# Fitting an antibody to a charged face of ribonucleoside-diphosphate reductase

Charged side chains are well served by water, so a binder that buries them must repay their lost hydration. This site, on a ribonucleoside-diphosphate reductase from a marine sediment metagenome, posed that problem repeatedly: its strands carried lysines and arginines, while a neighbouring loop and helix carried glutamates.

Target sequence: MASKTVRPKVTTGSTIRKVTGCGKLYVTVNRDNNGRNPIEVLARLGKAGGCTHCQNEALTRAITMGLKYGAPAQEFVDELIGLQCPSPSMWPEAERTLSCPDAIAQALKECMNEDNKV

Starting antibody Fv: VH: EVQLQESGPGLVKPSETLSLTCTVSGDSISLYDNNWIRQPPGRALEWMGYINTLGGTAYSLSLRSRITISRDTSKNQYSLRLSSVTAADTAMYYCALRDRQMNAMVYWGQGTTVTVSS VL: DIVLTQSPSSLSASVGDRVTITCRASESLYDGIVNDLHWFQQKPGKAPKLLIYLNSNLFSGVPSRFSGSGSGTDFTLTISSLQPEDFATYYCQQTHGYPWTFGQGTKLEIK

Predicted starting complex, target first:
Amino acid sequence: MASKTVRPKVTTGSTIRKVTGCGKLYVTVNRDNNGRNPIEVLARLGKAGGCTHCQNEALTRAITMGLKYGAPAQEFVDELIGLQCPSPSMWPEAERTLSCPDAIAQALKECMNEDNKV
Amino acid sequence: EVQLQESGPGLVKPSETLSLTCTVSGDSISLYDNNWIRQPPGRALEWMGYINTLGGTAYSLSLRSRITISRDTSKNQYSLRLSSVTAADTAMYYCALRDRQMNAMVYWGQGTTVTVSS
Amino acid sequence: DIVLTQSPSSLSASVGDRVTITCRASESLYDGIVNDLHWFQQKPGKAPKLLIYLNSNLFSGVPSRFSGSGSGTDFTLTISSLQPEDFATYYCQQTHGYPWTFGQGTKLEIK
């Protein structure tokens, strides 16, 4: 059985906003002690209530558990990117999200590329 | 410190293409949304569009058919092309960098005046 | 398009005065977490400078006499003790919805 990574008491992370068909989704990706590997994903939807909130929380808790057991973050991006729901946010195309899971995947991917930011 | 400088012709004939370049020093343009904003004489500032950190573009709908924003990250430059100009396109043109965490235009160029006249 | 209406369009005030400028949006700029409203100062012949981002956050290097308040559709920029260098035009901007738009400006003149 793979050992679980212990979450440090103080983490470094980024919050990325994504516009979705359900509202603005704030995705936080926190990193381990060396600041390199994502270990925690949180998502907060600006609109309160509903099953969408619960499902996003469940998804991000599952991703977080996988990350803490050593799953590569890119594997979650690959599984979730491009997932379609009935209410996508299509415009502008450069900011397109096809679903909340797609938006979470996009945010995770962006955070993995943030080593260019000072 | 981050500095931006607009350059390009100050006079453009009607029906021709307005072309400007923003040269950035002090940080990489790939870390920001790279915006163009204009201000016609005596009028409000108008957001024109941007190229984002991933190279995707978003344009104001009123300009979408005539505008192209592109970048050259190796030169740390990005550019504006606005085709089929008229006298209504006479304005002060600014380049500006948007920080995605602040969601605001944190660095601006000094601006360059473009006059559209026969 | 989201219309931002600033009040007043111009005003005169003396050094040391408390000045307030309002920005009213045609629809709410609150997304459930933040207000996507920013304040800029523009002096004649110069580029705008960011003062306040996301309604209430003071940008680095901006004097603490500047503050922002409000929520939803009604926002206020306050200068607690006006200084001679505060002569400028002030703009609000929203980045809540596309296209991003600016207010028409408020010209502040020092008596």

All structures and outcomes were computed, with each change judged from a predicted interface rather than measured. Binder residues are marked HC (heavy chain) or LC (light chain) and numbered sequentially along each chain; unmarked residues belong to the target. Each variant was made from, and compared with, the best design so far, called the reference.

## CDR-H2, CDR-L1 and their neighbours

HC Gly56Glu with LC Gly32Pro, versus the starting reference, was predicted to be weaker. The glutamate packed against Glu93 and Ala94, and the proline against Gly46, where the glycines had made only glancing contact. However, HC Asn52 lost its hydrogen bond to Glu95, suggesting that the added bulk disturbed neighbouring interactions.

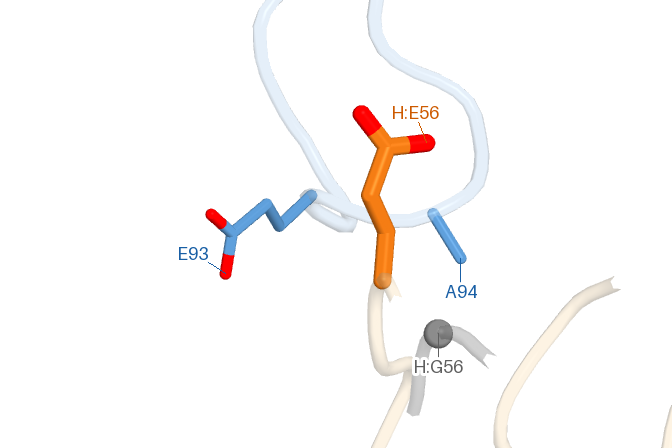
HC Gly56Glu beside Glu93 and Ala94, with the old side chain gray, the new one orange and target residues blue. Dashes in these pictures mark polar contacts in a single prediction; the description keeps to bonds found in a majority of the models.

Were the binder to take on HC Leu31Glu, LC Gly32Ala and LC Ile33Ser, the predicted result would be a large loss of binding. HC Leu31 had rested against Lys117, and LC Ile33 against Tyr26, Arg44 and Gly46. Both nonpolar side chains became polar, but the complex could not be modelled reliably enough to reveal what replaced their contacts.

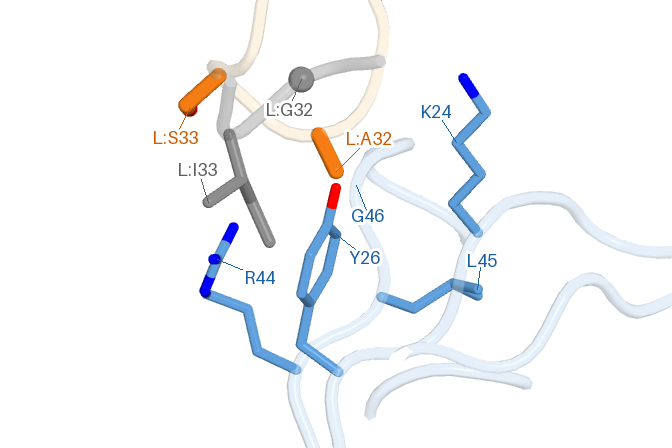
LC Gly32Ala and Ile33Ser with Lys24, Tyr26, Arg44, Leu45 and Gly46.

The HC Asn52Ser and Gln101Thr variant was predicted to bind better, and became the reference. The shorter side chains gave up hydrogen bonds to Glu95 and the Thr15 backbone, respectively. HC Ser52 and Tyr50 instead settled against Ala94, while HC Thr101 only grazed the target. A closer fit around Ala94 may have outweighed the lost bonds.

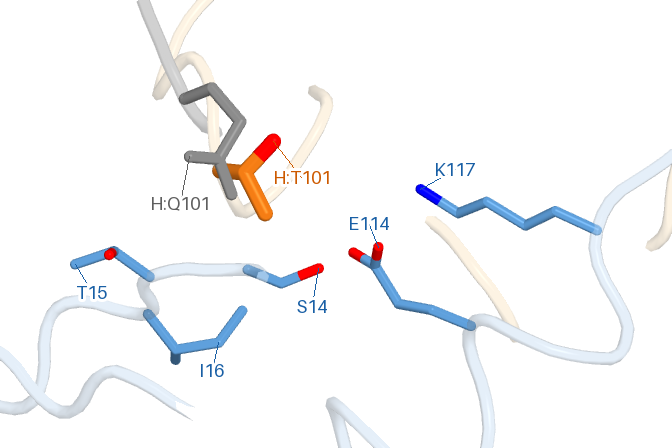
HC Gln101Thr near Ser14, Thr15, Ile16, Glu114 and Lys117.

Once HC Ser52Trp and LC Ile33Trp were introduced, the modelled interaction weakened sharply. HC Trp52 reached Glu110 and bonded to the Ala94 backbone, but LC Trp33 lost the isoleucine's contact with Gly46. HC Leu54 also left Gln106, and HC Arg100 left Ile16 and Arg17. The large rings probably pushed other contacts apart.

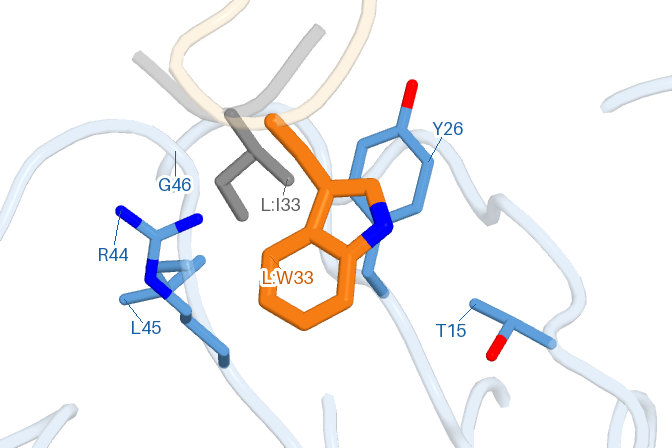
LC Ile33Trp with Thr15, Tyr26, Arg44, Leu45 and Gly46.

HC Gly56Val, HC Arg98Met and LC Tyr98Leu together were predicted to be far weaker than the reference. They enlarged the glycine beside Ala94, removed a positive charge near Arg17, and replaced a ring that had packed on Pro92 and hydrogen-bonded to Glu95. No dependable binding geometry emerged, leaving the cause unresolved.

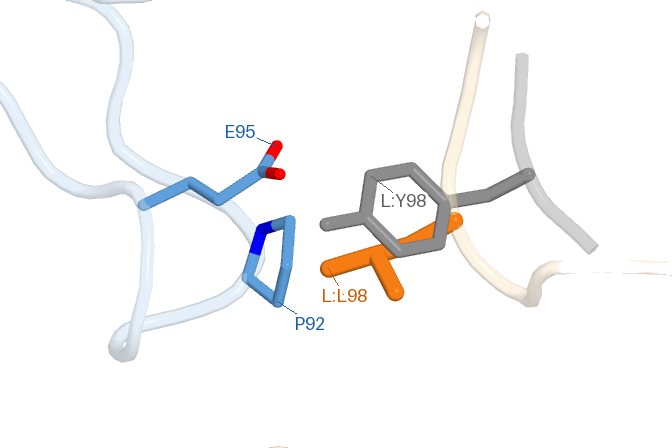
LC Tyr98Leu beside Pro92 and Glu95.

## CDR-H3 and the target's C-terminal end

Adopting HC Arg100Ile, HC Asn103Leu and LC Phe59Tyr brought a predicted improvement in binding, and all were carried forward. HC Arg100 had formed a salt bridge with Glu110 and a hydrogen bond to the Arg17 backbone, but sat near the like-charged Lys18. Isoleucine packed against Ile16 and Glu110 without that conflict. HC Leu103 lay against Arg17, which asparagine had only brushed; LC position 59 made no consistent contact either way. Charged residues have nonpolar stems, and covering them plausibly helped.

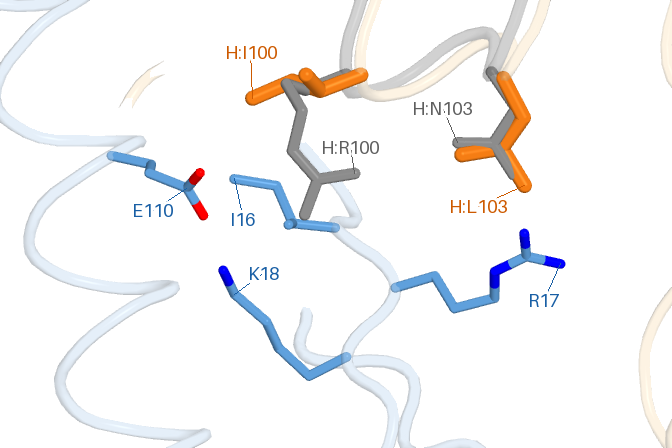
HC Arg100Ile and Asn103Leu among Ile16, Arg17, Lys18 and Glu110.

The variant carrying HC Asp27Gly, HC Ile100Tyr and LC Ile33Tyr was predicted to bind worse. HC Tyr100 kept the isoleucine's packing partners and added a hydrogen bond to the Glu110 backbone. However, glycine forfeited the aspartate's salt bridge with Lys117, and LC Tyr33, like tryptophan before it, missed Gly46. Either loss could have contributed.

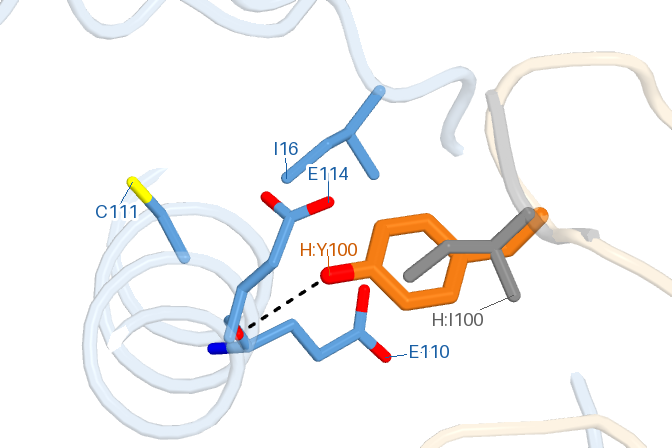
HC Ile100Tyr with Ile16, Glu110, Cys111 and Glu114.

Once HC Asp27Gln, LC Val34Ile and LC His96Tyr were introduced, the modelled interaction remained about the same, so the reference stayed. HC Gln27 exchanged the Lys117 salt bridge for packing and a hydrogen bond to the Val118 backbone, while HC Asp99 paired with Lys117, perhaps compensating. LC Ile34 still touched Tyr26. LC position 96 lost its side-chain bond to Lys24 but kept its backbone bond.

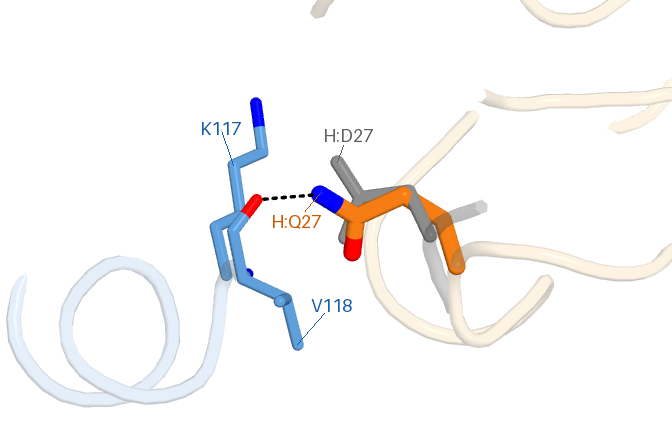
HC Asp27Gln beside Lys117 and Val118.

HC Gly26Ala, HC Thr53Asn and LC Thr95Trp were together predicted to be stronger, and set a new reference. HC Asn53 retained the hydrogen bond to Glu110 and added packing there. HC Ala26 just reached Val118, and LC Trp95 preserved a backbone bond to Arg17. Nearby, HC Asp27 traded its salt bridge for contacts with Val118, and HC Leu31 gained Asn116. Better coverage of the helix and tail may explain the gain.

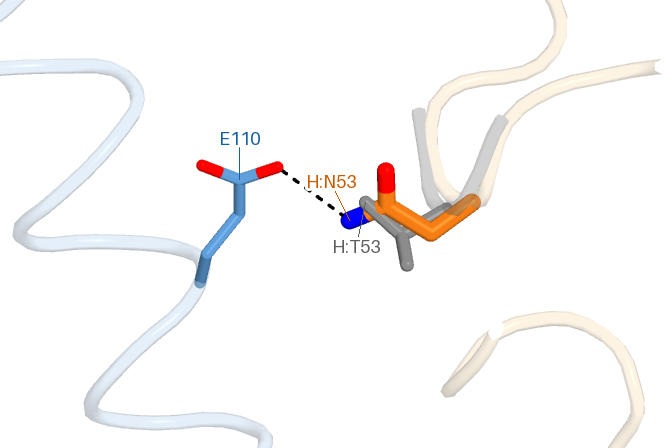
HC Thr53Asn beside Glu110.

## The target loop from Trp91 to Glu95

Were the binder to take on HC Ser52Ala, LC Asp31Glu and LC Tyr98Asp, a loss of binding would be expected. HC Ala52 still touched Ala94, and LC Glu31 gained a salt bridge with Arg17 while losing packing on Tyr26. LC Asp98 met Trp91 instead of Pro92, and HC Thr57 lost its hydrogen bonds to Glu93. The new charge pairing apparently did not repay a looser hold on this loop.

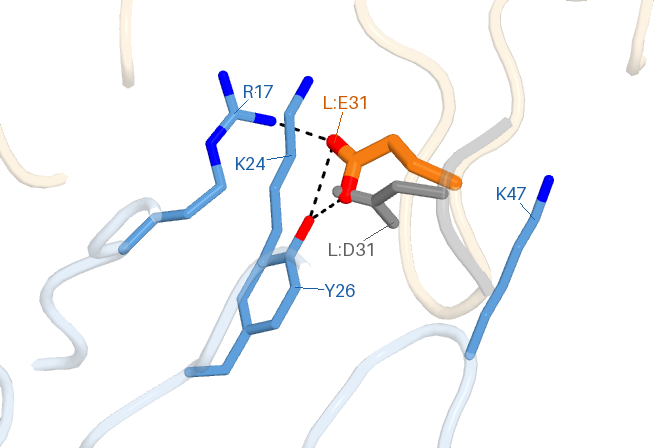
LC Asp31Glu with Arg17, Lys24, Tyr26 and Lys47.

The HC Tyr32Met, Gly56Arg and Leu103Lys variant was predicted to bind far worse. HC Arg56 made new hydrogen bonds to Gln106 and the backbone of Glu93, Ala94 and Arg96, but approached the positive Lys18. HC Lys103 put another positive charge against Arg17, and methionine lost the tyrosine's contact with Lys117. The binder shifted on the target, possibly through crowding and repulsion.

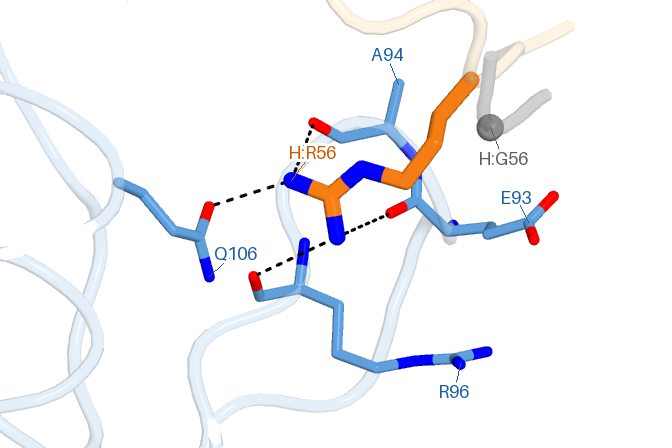
HC Gly56Arg with Glu93, Ala94, Arg96 and Gln106.

## Between Ile16 and Glu110

Once HC Ile100Arg, Leu103Gly and Met105Phe were introduced, the modelled interaction weakened. Arginine restored the Glu110 salt bridge, but also the conflict with Lys18, and did not pack on Ile16. Glycine gave up the leucine's contact with Arg17, while HC position 105 remained without a lasting target contact. This supported the inference that nonpolar packing suited HC positions 100 and 103.

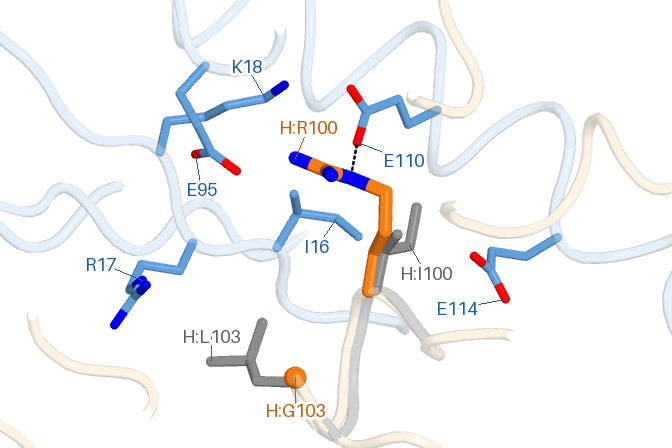
HC Ile100Arg and Leu103Gly with Ile16, Arg17, Lys18 and Glu110.

HC Asp27Gln, Ser52Phe and Ile100Trp, set against the reference, were predicted to be far weaker. HC Gln27 stayed against the tail but lost the Val118 hydrogen bond, and HC Trp100 kept both packing partners. HC Phe52 contacted Glu110 instead of Ala94, while HC Asn53 and Leu54 lost Glu110 and Gln106, respectively. A ring at HC position 52 again seemed to displace its neighbours.

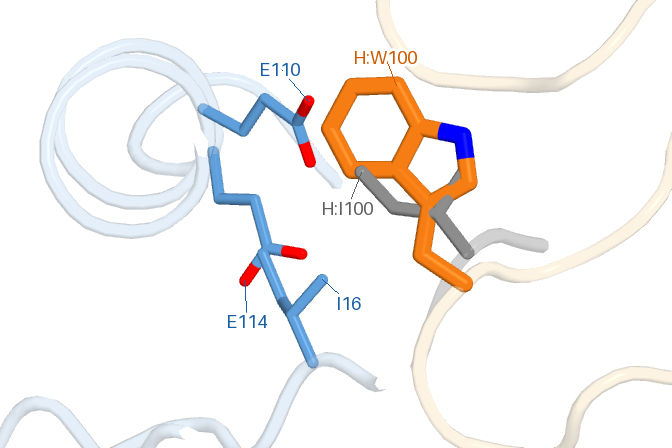
HC Ile100Trp with Ile16, Glu110 and Glu114.

Taking on HC Tyr32Trp, Gly56Ala and Ile100Pro produced a large predicted loss of binding. Tryptophan maintained the Lys117 contact, but proline kept only Ile16 and lost Glu110. HC Ala56 pressed on Ala94, while HC Ser52 lost that contact and HC Thr57 lost its bonds to Glu93. Even a methyl group may have been too much there, although proline could also have distorted CDR-H3.

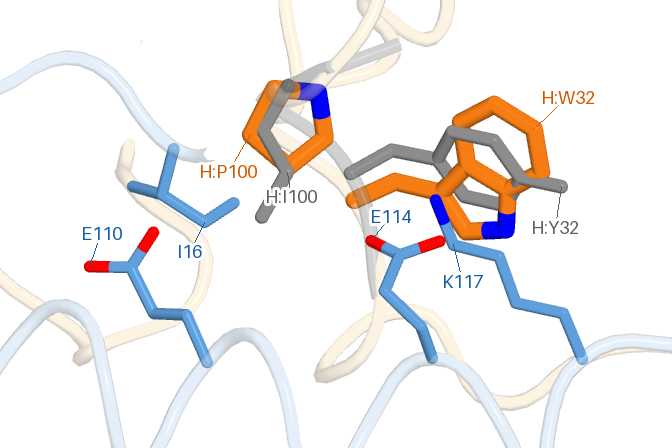
HC Ile100Pro and Tyr32Trp with Ile16, Glu110, Glu114 and Lys117.

## CDR-H1 and the end of the helix

The variant with HC Leu31Ala, HC Asp99Thr and LC Ile33Asp was predicted to bind far worse. Alanine touched Glu114 rather than the leucine's Asn113, Asn116 and Lys117. Threonine removed a like-charge approach to Glu114 but also a salt bridge with Lys117. LC Asp33 paired with Arg44 yet lost Gly46. HC Asp27 and Tyr32 also lost their contacts, suggesting that the hold on the tail had loosened.

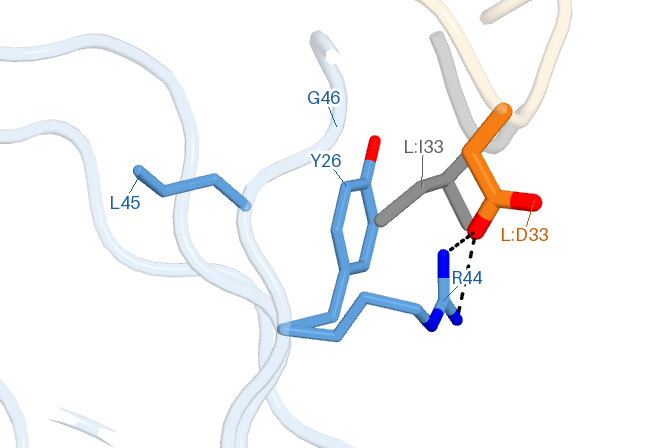
LC Ile33Asp with Tyr26, Arg44, Leu45 and Gly46.

Once HC Leu31Asn and LC Tyr98Phe were introduced, the modelled interaction weakened. Phenylalanine preserved the packing on Pro92, whereas asparagine only skimmed Asn113, Glu114 and Lys117. HC Asp27 and Tyr32 again let go of the tail. The leucine's removal therefore seemed the likelier cause, though it was not tested alone.

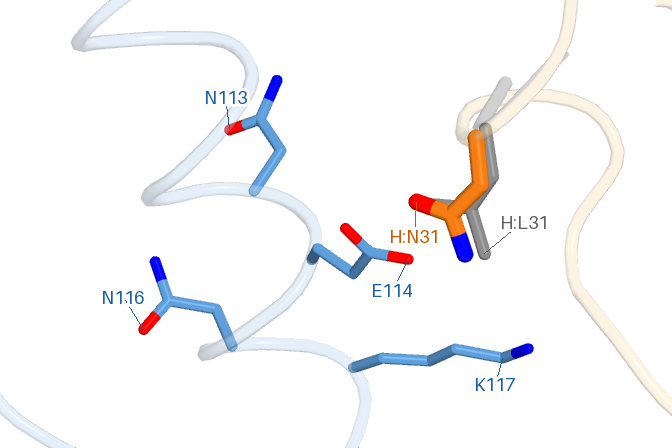
HC Leu31Asn with Asn113, Glu114, Asn116 and Lys117.

## The interface as a whole

The best design combined HC Gly26Ala, Asn52Ser, Thr53Asn, Arg100Ile, Gln101Thr and Asn103Leu with LC Phe59Tyr and Thr95Trp. It was predicted to bind far better than the start, with a confidently modelled interface.

Final sequence: VH: EVQLQESGPGLVKPSETLSLTCTVSADSISLYDNNWIRQPPGRALEWMGYISNLGGTAYSLSLRSRITISRDTSKNQYSLRLSSVTAADTAMYYCALRDITMLAMVYWGQGTTVTVSS VL: DIVLTQSPSSLSASVGDRVTITCRASESLYDGIVNDLHWFQQKPGKAPKLLIYLNSNLYSGVPSRFSGSGSGTDFTLTISSLQPEDFATYYCQQWHGYPWTFGQGTKLEIK

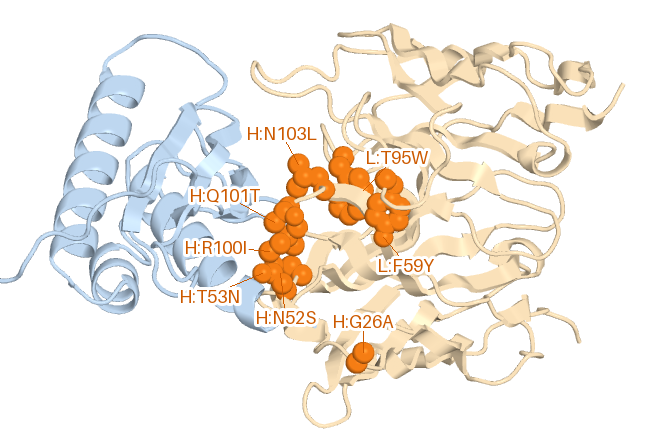
The final complex, with the target pale blue, the binder pale orange and side chains that differ from the start as orange spheres.

Because mutations always came in groups, preferences at single positions remained inferences. The predictions favored medium-sized aliphatic side chains on this charged surface: HC Leu31 against Asn113, Asn116 and Lys117; HC Ile100 between Ile16 and Glu110; HC Leu103 on Arg17; and LC Ile33 across Tyr26, Arg44 and Gly46. Near Ala94 they favored a small serine at HC position 52 and glycine at 56, with tyrosine at LC position 98 covering Pro92.

Polar anchors completed the modelled fit: HC Asn53 to Glu110, HC Thr57 to Glu93, HC Asp99 to Lys117, LC Asp31 to Tyr26 and LC Asp36 to Arg17. The predictions disfavored large rings at HC positions 52 and 100 or LC position 33, added positive charge near Arg17 and Lys18, and new salt bridges or hydrogen bonds gained at the expense of existing packing.